# Reading a minibinder's contacts with RsfS

The target is ribosomal silencing factor RsfS from Alphaproteobacteria; the sequence shown may be one domain of it.

Target sequence: MPKNHFLSLILETLKNDKAENTVAIDLNGKTNIADYMVITSGSSRRKIIAMAEHLQKTIKSTGIKKISVEGGAECDWVLLDAGDIIIHLFRPEIRDFYKLEKIWMTPQSKIVEGSNHQ

Starting binder, the first baseline: MSEAERIREAVLRKLEAGEPVTFLERDEAIFATRAESAREAYRIAEGVMEIDREIARETGSDEPPDEDDPEWQRRVREFLIPALRRVRARRAAR

Backbone model:
Amino acid sequence: MPKNHFLSLILETLKNDKAENTVAIDLNGKTNIADYMVITSGSSRRKIIAMAEHLQKTIKSTGIKKISVEGGAECDWVLLDAGDIIIHLFRPEIRDFYKLEKIWMTPQSKIVEGSNHQ
Amino acid sequence: MSEAERIREAVLRKLEAGEPVTFLERDEAIFATRAESAREAYRIAEGVMEIDREIARETGSDEPPDEDDPEWQRRVREFLIPALRRVRARRAAR
Repeated sequence: MPKNHFLSLILETLKNDKAENTVAIDLNGKTNIADYMVITSGSSRRKIIAMAEHLQKTIKSTGIKKISVEGGAECDWVLLDAGDIIIHLFRPEIRDFYKLEKIWMTPQSKIVEGSNHQ
Repeated sequence: MSEAERIREAVLRKLEAGEPVTFLERDEAIFATRAESAREAYRIAEGVMEIDREIARETGSDEPPDEDDPEWQRRVREFLIPALRRVRARRAAR
């Protein structure tokens, strides 16, 4: 599956699930650990887990079988490892504290900002 | 040697030499570990996030420490060296 199509599927799934403040970061020129890093927020631990499960199902439906979801119902952070794309789902307060996008993002690398609304 | 292994080893050598590491290098080593185990990468990331929170609590801060903070550097080095060595050891045993 083309990378732009795969990323678009992930972002659309998150948008439909009402994920908050989604950003996608192009890692080209910064690191070789992955092609993209997606960072997004959910209002509760249950919502974060539900979004991760929906993403996992959606990604598997494209024929990609090797995906891992790390973190659980008691976690404020869930990591979905889709190989070339790393997806972080955070509670907003943990995201604001850790500031992952400050580490990885430059103005040129930013692709998509998520919705601030429900 | 894979690219992920190269990244992890470069950061591990820096830590072992006592050289300061950046937030970027910390996270590169963590996420390169996904090549061996996404679960292990997540556990290591959790540990680093806890270091940040522990220091913030101890100093009464609402923010994580800076990467120049000597206490942060010390704790990250003490945590990451054994963690990354375990990742290396598991790969070598295969």

Every structure and ranking here is computed by a structure prediction model, and none has been tested by experiment.

## Helix 1 beside N32

Position 3 lies near the start of the binder's helix 1. What happens when E becomes Y at position 3?

Result: a large predicted loss, so the baseline keeps E3. In the baseline, E3 hydrogen-bonds to the target's N32 and rests against it. With Y3 the model no longer places the binder with confidence, so no new contacts can be read. One plausible reason is that a bulky aromatic ring is a poor stand-in for a small, charged side chain next to a polar asparagine.

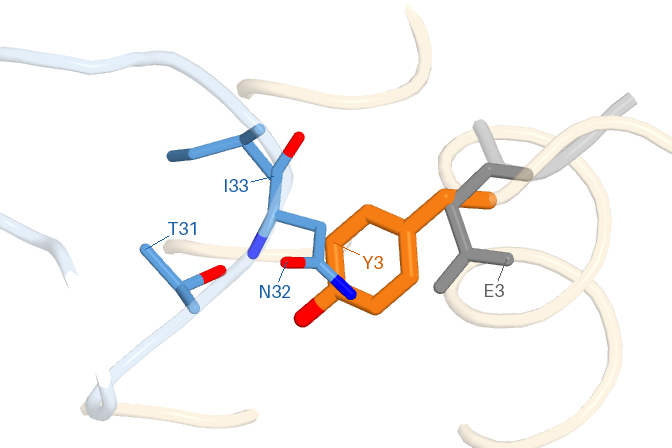
Close-up of E to Y at position 3, with the old side chain in gray, the new one in orange and the target's T31, N32 and I33 in blue. Only one of the repeated predictions is pictured each time, with dashes for its possible hydrogen bonds; the description keeps to bonds found in a majority of the models.

## Helices 2 and 3 around D81 and W77

Binder residue R34 sits in helix 2. What if R becomes G at position 34, leaving no side chain at all?

Result: the mutant ranks far lower, and R34 stays. R34 forms a salt bridge with the target's D81, hydrogen-bonds to the backbone of I33 and G83, and lies against I86. G34 has only slight contact with I33 and W104. The whole pose shifts: the binder's F31 moves onto I103 and W104, while E3 loses N32. The likely reason is that glycine has no charge to offer D81.

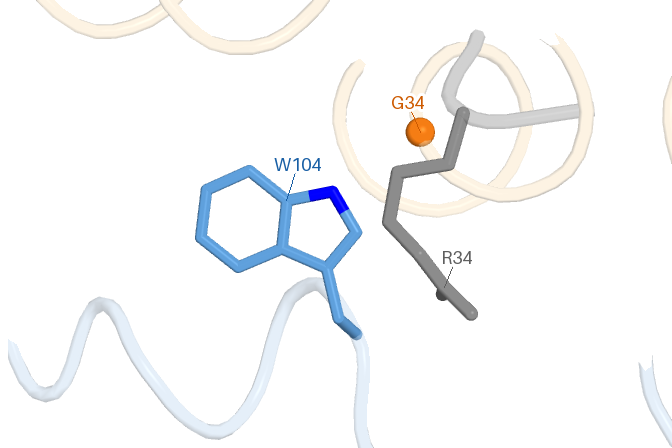
Close-up of R to G at position 34, with the old binder laid onto the new pose and the target's W104 drawn.

In helix 3, Y42 can be trimmed by a single hydroxyl. Does it matter if Y becomes F at position 42?

Result: the mutant is level with the baseline by the score, and Y42 is retained. Both side chains cover the target's E70, G71, W77 and L79. Only Y42 also hydrogen-bonds to the backbone of W77, and F42 gives that up at no visible cost. This suggests that the aromatic ring matters more here than the hydroxyl.

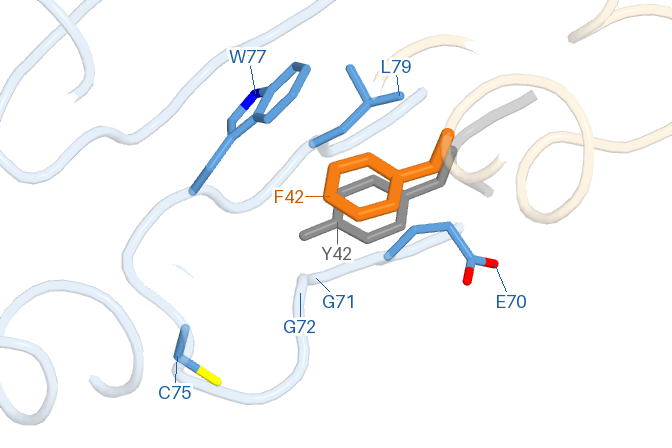
Close-up of Y to F at position 42, with the target's E70, G71, G72, C75, W77 and L79 drawn.

## The F97 end of helix 3

Further along helix 3 is D52, an acidic residue. What does the model make of D to Q at position 52, which removes the charge but keeps a polar side chain?

Result: a predicted gain. Q52 is carried forward into the new baseline. Both D52 and Q52 lie against the target's F97, so the direct contact hardly explains the change. Elsewhere, the binder's P64 picks up K99 and F31 lets go of I33. Perhaps a neutral side chain simply sits more easily beside an aromatic ring than a charged one does, but the contacts don't settle it.

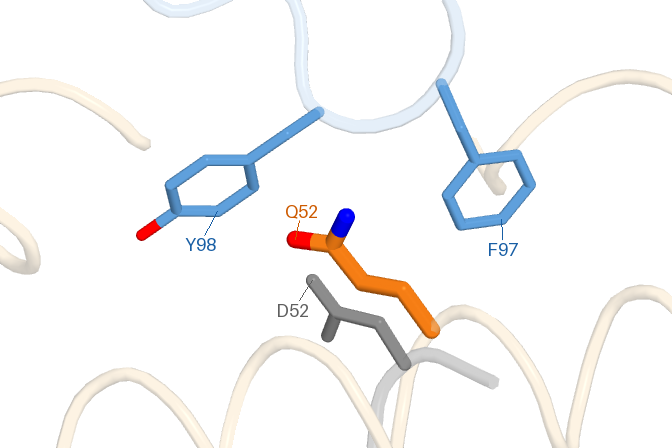
Close-up of D to Q at position 52, with the target's F97 and Y98 drawn.

Four substitutions now arrive together: A to Q at position 32 in helix 2, and A to T at 45, E to D at 46 and R to N at 53 in helix 3. Can the baseline absorb them all?

Result: the mutant ranks far lower, and none of the four is kept. In the baseline, A45 rests on the target's W77 and R53 on F97, while A32 and E46 make only light contact with I33 and W77. The mutant has no reliably predicted pose, so its contacts are unknown. Added bulk at A45 could crowd W77, but with four changes at once the blame can't be assigned.

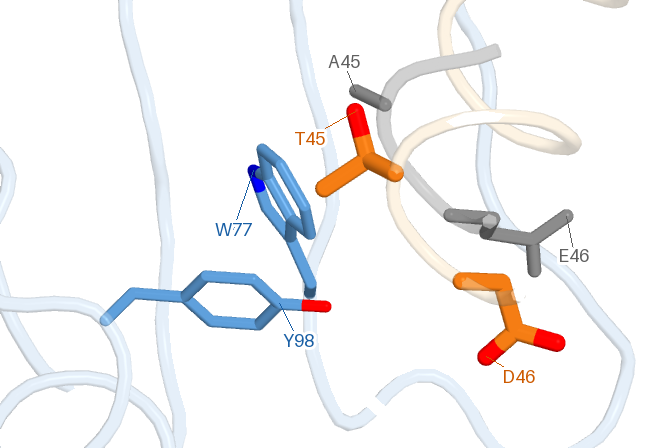
Close-up of A to T at position 45 and E to D at position 46, with the target's W77 and Y98 drawn.

## From the loop to both helices

Binder residue E67 lies in a loop. What if E becomes P at position 67?

Result: a large predicted loss, and E67 stays. Neither E67 nor P67 has a steady contact with the target. The changes appear at a distance, where E3 no longer rests on N32 and A38 no longer rests on E70. Proline restricts the backbone, which might disturb how the binder holds itself, but the contacts alone don't explain so large a drop.

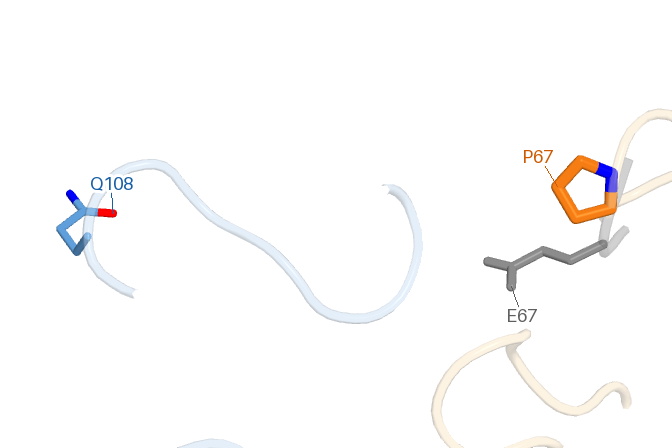
Close-up of E to P at position 67, with the target's Q108 drawn.

Next, D to M at position 27 and R to M at 34, both in helix 2, are joined by Y to H at 42 in helix 3 and E to D at 67 in the loop. How does this combination fare?

Result: it is far inferior by the score, and the baseline is unchanged. The original residues do a good deal of work: D27 hydrogen-bonds to the target's Y98 and touches W104, R34 pairs with D81, and Y42 covers W77 and its neighbors. The model gives no trustworthy placement for the mutant. Losing the charge opposite D81 may contribute, though this mutant can't separate the four effects.

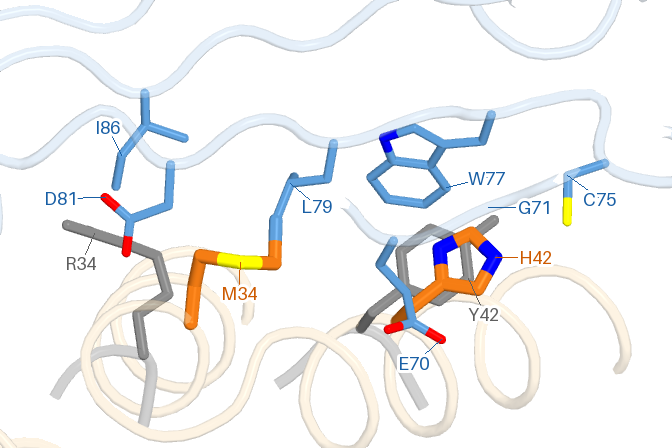
Close-up of Y to H at position 42 and R to M at position 34, with the target's E70, G71, C75, W77, L79, D81 and I86 drawn.

Another set spans the binder: I to V at position 7 in helix 1, E to K at 28 in helix 2, R to K at 53 in helix 3 and P to I at 64 in the loop. Do these mostly modest swaps change the ranking?

Result: they are predicted to diminish binding greatly, and all four are dropped. V7 loses I7's light touch on the target's I33. E28 hydrogen-bonds to T31, whereas K28 bonds to the backbone of K30 instead. K53 stays on F97, and I64 keeps F97 but loses K99. E3 also lets go of N32. Placing K28 near the target's K30 brings two positive charges together, a possible but unproven cause.

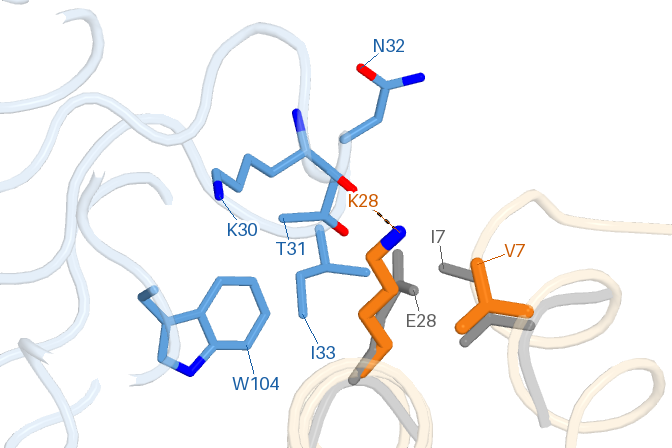
Close-up of E to K at position 28 and I to V at position 7, with the target's K30, T31, N32, I33 and W104 drawn.

## Helix 3 over E70 and W77

Back to position 42, where the ring could give way to a long, charged chain. What follows when Y becomes R at position 42?

Result: the mutant ranks far lower, and Y42 remains. R42 still reaches E70, W77 and L79, and it even keeps a hydrogen bond to the backbone of W77, but it loses G71. Nearby, A38 loses E70 and D81. Since F42 holds its rank without that hydrogen bond and R42 falls with it, the flat aromatic ring again looks like the important feature.

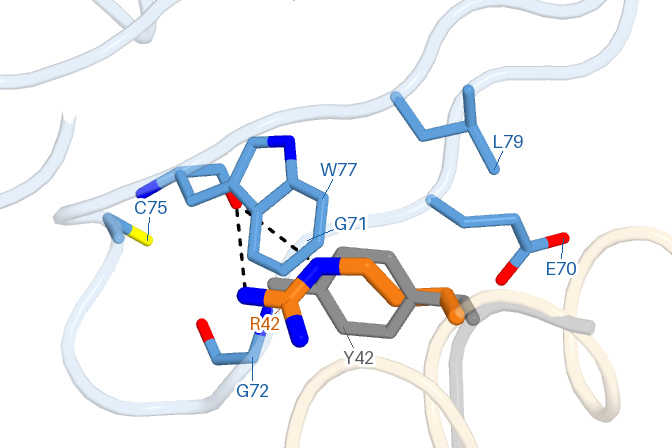
Close-up of Y to R at position 42, with the target's E70, G71, G72, C75, W77 and L79 drawn.

Consider F to R at position 23 and R to M at 34 in helix 2, together with M to W at 49 and A to V at 56 in helix 3. Can new contacts make up for the old ones?

Result: a large predicted loss, with nothing carried forward. R23 trades the target's I103 for a hydrogen bond to the backbone of Y98. M34 gains greasy contacts with I33, L79 and H88 and keeps I86, but loses D81. W49 leaves W77 and Y98 for E93, I94 and F97, and V56 loses F97. The pose shifts too. An uncharged M34 can't pair with D81, which may be part of the problem.

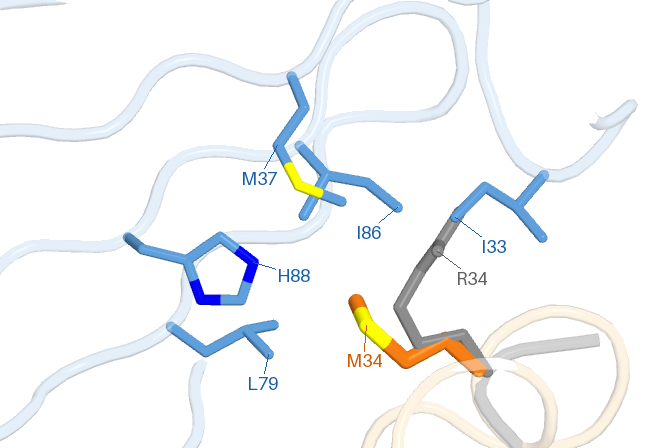
Close-up of R to M at position 34, with the old binder laid onto the new pose and the target's I33, M37, L79, I86 and H88 drawn.

What if R becomes I at position 39 and A becomes R at 56, both in helix 3, while E becomes K at 63 and E becomes D at 67 in the loop?

Result: this mutant is far inferior by the score, and the baseline stands. R39 lies against the target's E70, A56 against F97, and E63 only grazes F97 and K99. The mutant's pose is too uncertain to read. Replacing a positive residue beside the acidic E70 is one suspect among four.

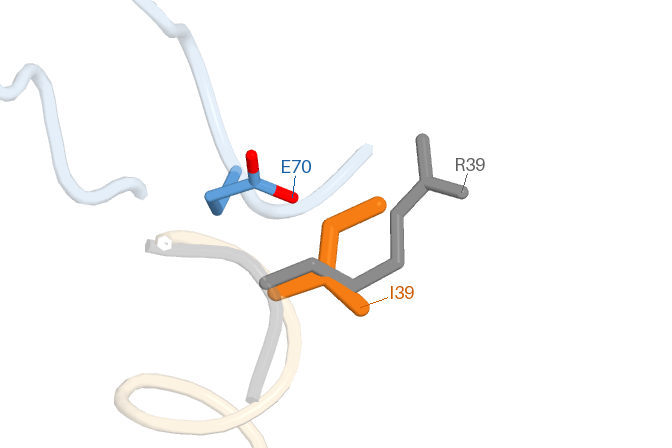
Close-up of R to I at position 39, with the variant laid onto the earlier design's pose and the target's E70 drawn.

One of those substitutions can be tested by itself. What does R to I at position 39 do alone?

Result: it is enough to cause a large predicted loss, and R39 stays. Once more the model has no confident placement. R39 offers a positive charge to the target's E70, and isoleucine offers none, which is the simplest reading of the drop. The other three changes in the previous mutant remain unjudged.

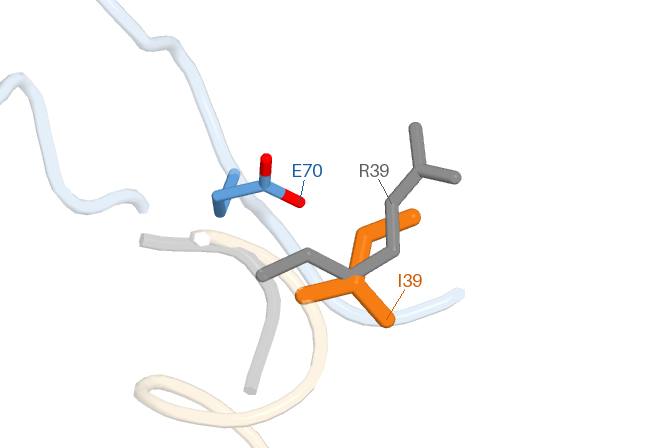
Close-up of R to I at position 39 on its own, with the target's E70 drawn.

## Helix 2 facing I103 and W104

Would more hydrophobic surface help? Here D becomes F at position 27 and A becomes V at 32 in helix 2, E becomes M at 46 in helix 3, and E becomes Y at 67 in the loop.

Result: the mutant ranks far lower, and the baseline is kept. It does gain contacts: F27 touches the target's I33, M37 and W104, M46 rests more firmly on W77, and Y67 reaches I103. But D27's hydrogen bond to Y98 disappears, E3 loses N32, and the pose shifts. A bulky ring in place of a small acid may push the helix out of position, though the four effects are mixed.

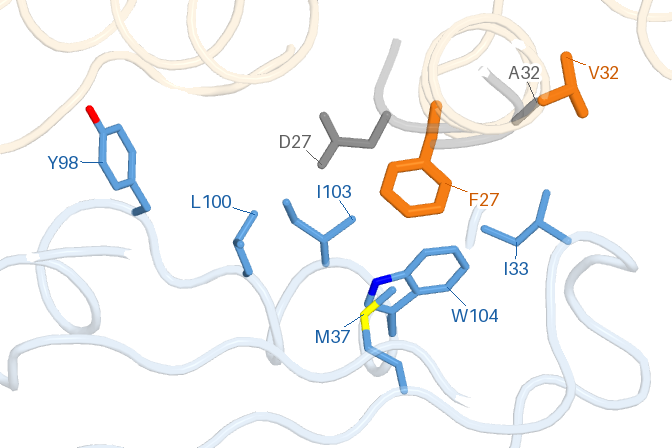
Close-up of D to F at position 27 and A to V at position 32, with the target's I33, M37, Y98, L100, I103 and W104 drawn.

Now R to K at position 34 in helix 2 is combined with R to Y at 39, A to F at 45 and R to P at 53 in helix 3. Is keeping a positive charge at position 34 enough?

Result: no; binding is predicted to diminish greatly, and none of the changes is adopted. The mutant has no dependable pose. In the baseline, R34 pairs with D81, R39 lies by E70, A45 sits on W77 and R53 touches F97. Y39 gives up the charge facing E70, a likely contributor, but K34 can't be judged in this company.

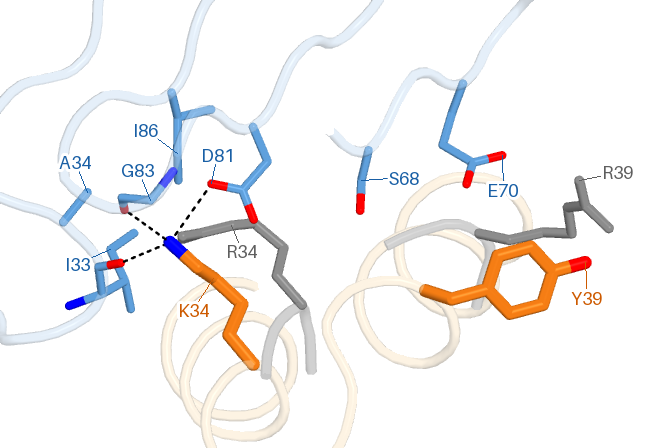
Close-up of R to K at position 34 and R to Y at position 39, with the target's I33, A34, S68, E70, D81, G83 and I86 drawn.

Position 27 can also be examined alone. What if D becomes M at position 27, with everything else left as it is?

Result: a large predicted loss from this single substitution, so D27 stays. M27 still touches the target's W104, but the hydrogen bond to Y98 is gone. A38 also loses E70 and D81. Methionine can't replace the polar, charged character of aspartate, which probably matters more than the contact it preserves.

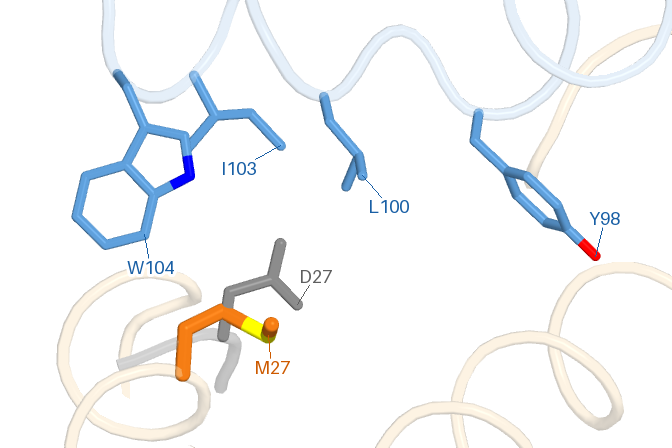
Close-up of D to M at position 27, with the target's Y98, L100, I103 and W104 drawn.

Finally, F becomes D at position 23 and L becomes F at 24 in helix 2, while A becomes V at 38 and E becomes R at 50 in helix 3. Where does this set land?

Result: it is superior by the score, and all four substitutions join the baseline. D23 stays against the target's I103. F24 keeps W104 and swaps I103 for K30. V38 keeps D81 and trades E70 for S68, and R50 brushes Y98. The unchanged R53 gains a hydrogen bond to Y98, while E3 loses N32. The larger F24 and V38 may fill space better, but no mutant separates the four.

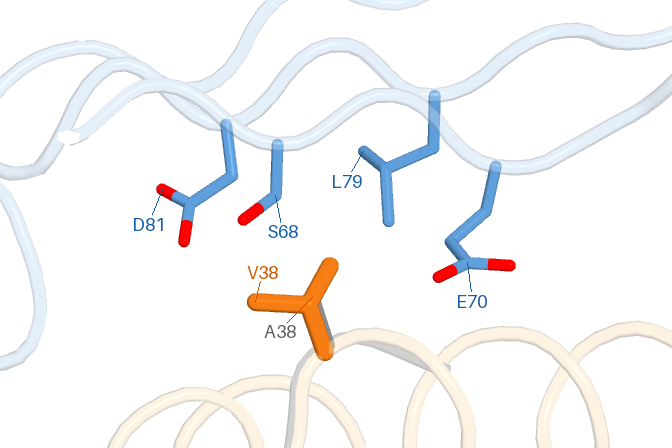
Close-up of A to V at position 38, with the target's S68, E70, L79 and D81 drawn.

The overall best design therefore carries Q52, D23, F24, V38 and R50, and it ranks far higher than the start.

Final binder: MSEAERIREAVLRKLEAGEPVTDFERDEAIFATRAESVREAYRIAEGVMRIQREIARETGSDEPPDEDDPEWQRRVREFLIPALRRVRARRAAR

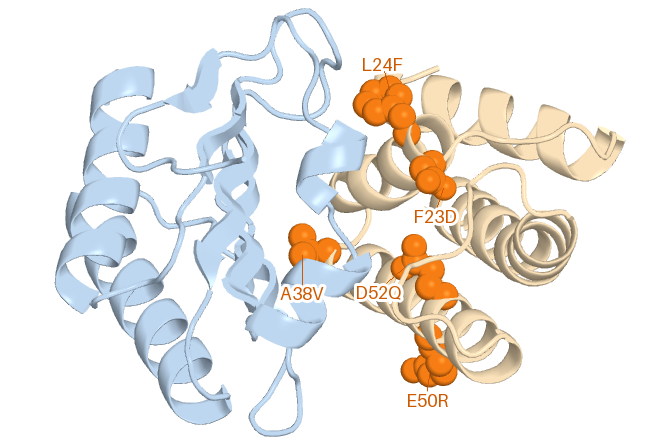
The whole final complex, with the target in pale blue, the binder in pale orange and the side chains that differ from the start shown as orange spheres.

## What this target wants from a binder

The predictions favor two binder helices, 2 and 3, carrying most of the interface. Positive residues belong opposite the target's acids. R39 faces E70, and losing it is costly even alone. R34 faces D81, and glycine there is costly alone; methionine and lysine fail only in mixed sets, so lysine remains open.

Position 42 needs an aromatic ring over W77. Y and F rank alike, R fails alone, and H fails only in company. Position 27 favors D near W104: M fails alone, and F fails within a set. The final design no longer shows D27's hydrogen bond to Y98, so that bond may not be the whole story.

Near F97, Q is preferred to D at position 52. At 23, 24, 38 and 50, the set D, F, V and R is favored as a group, with individual credit unknown. A45 and A56 rest on W77 and F97 as small residues, and larger replacements appear only in failing sets, a hint rather than proof.

The predictions advise against Y at position 3, even though the best design manages without E3's contact to N32. They also advise against P at position 67, which shows that a residue with no steady target contact can still matter. Above all, extra greasy contacts don't reliably compensate for a lost charge or a shifted pose.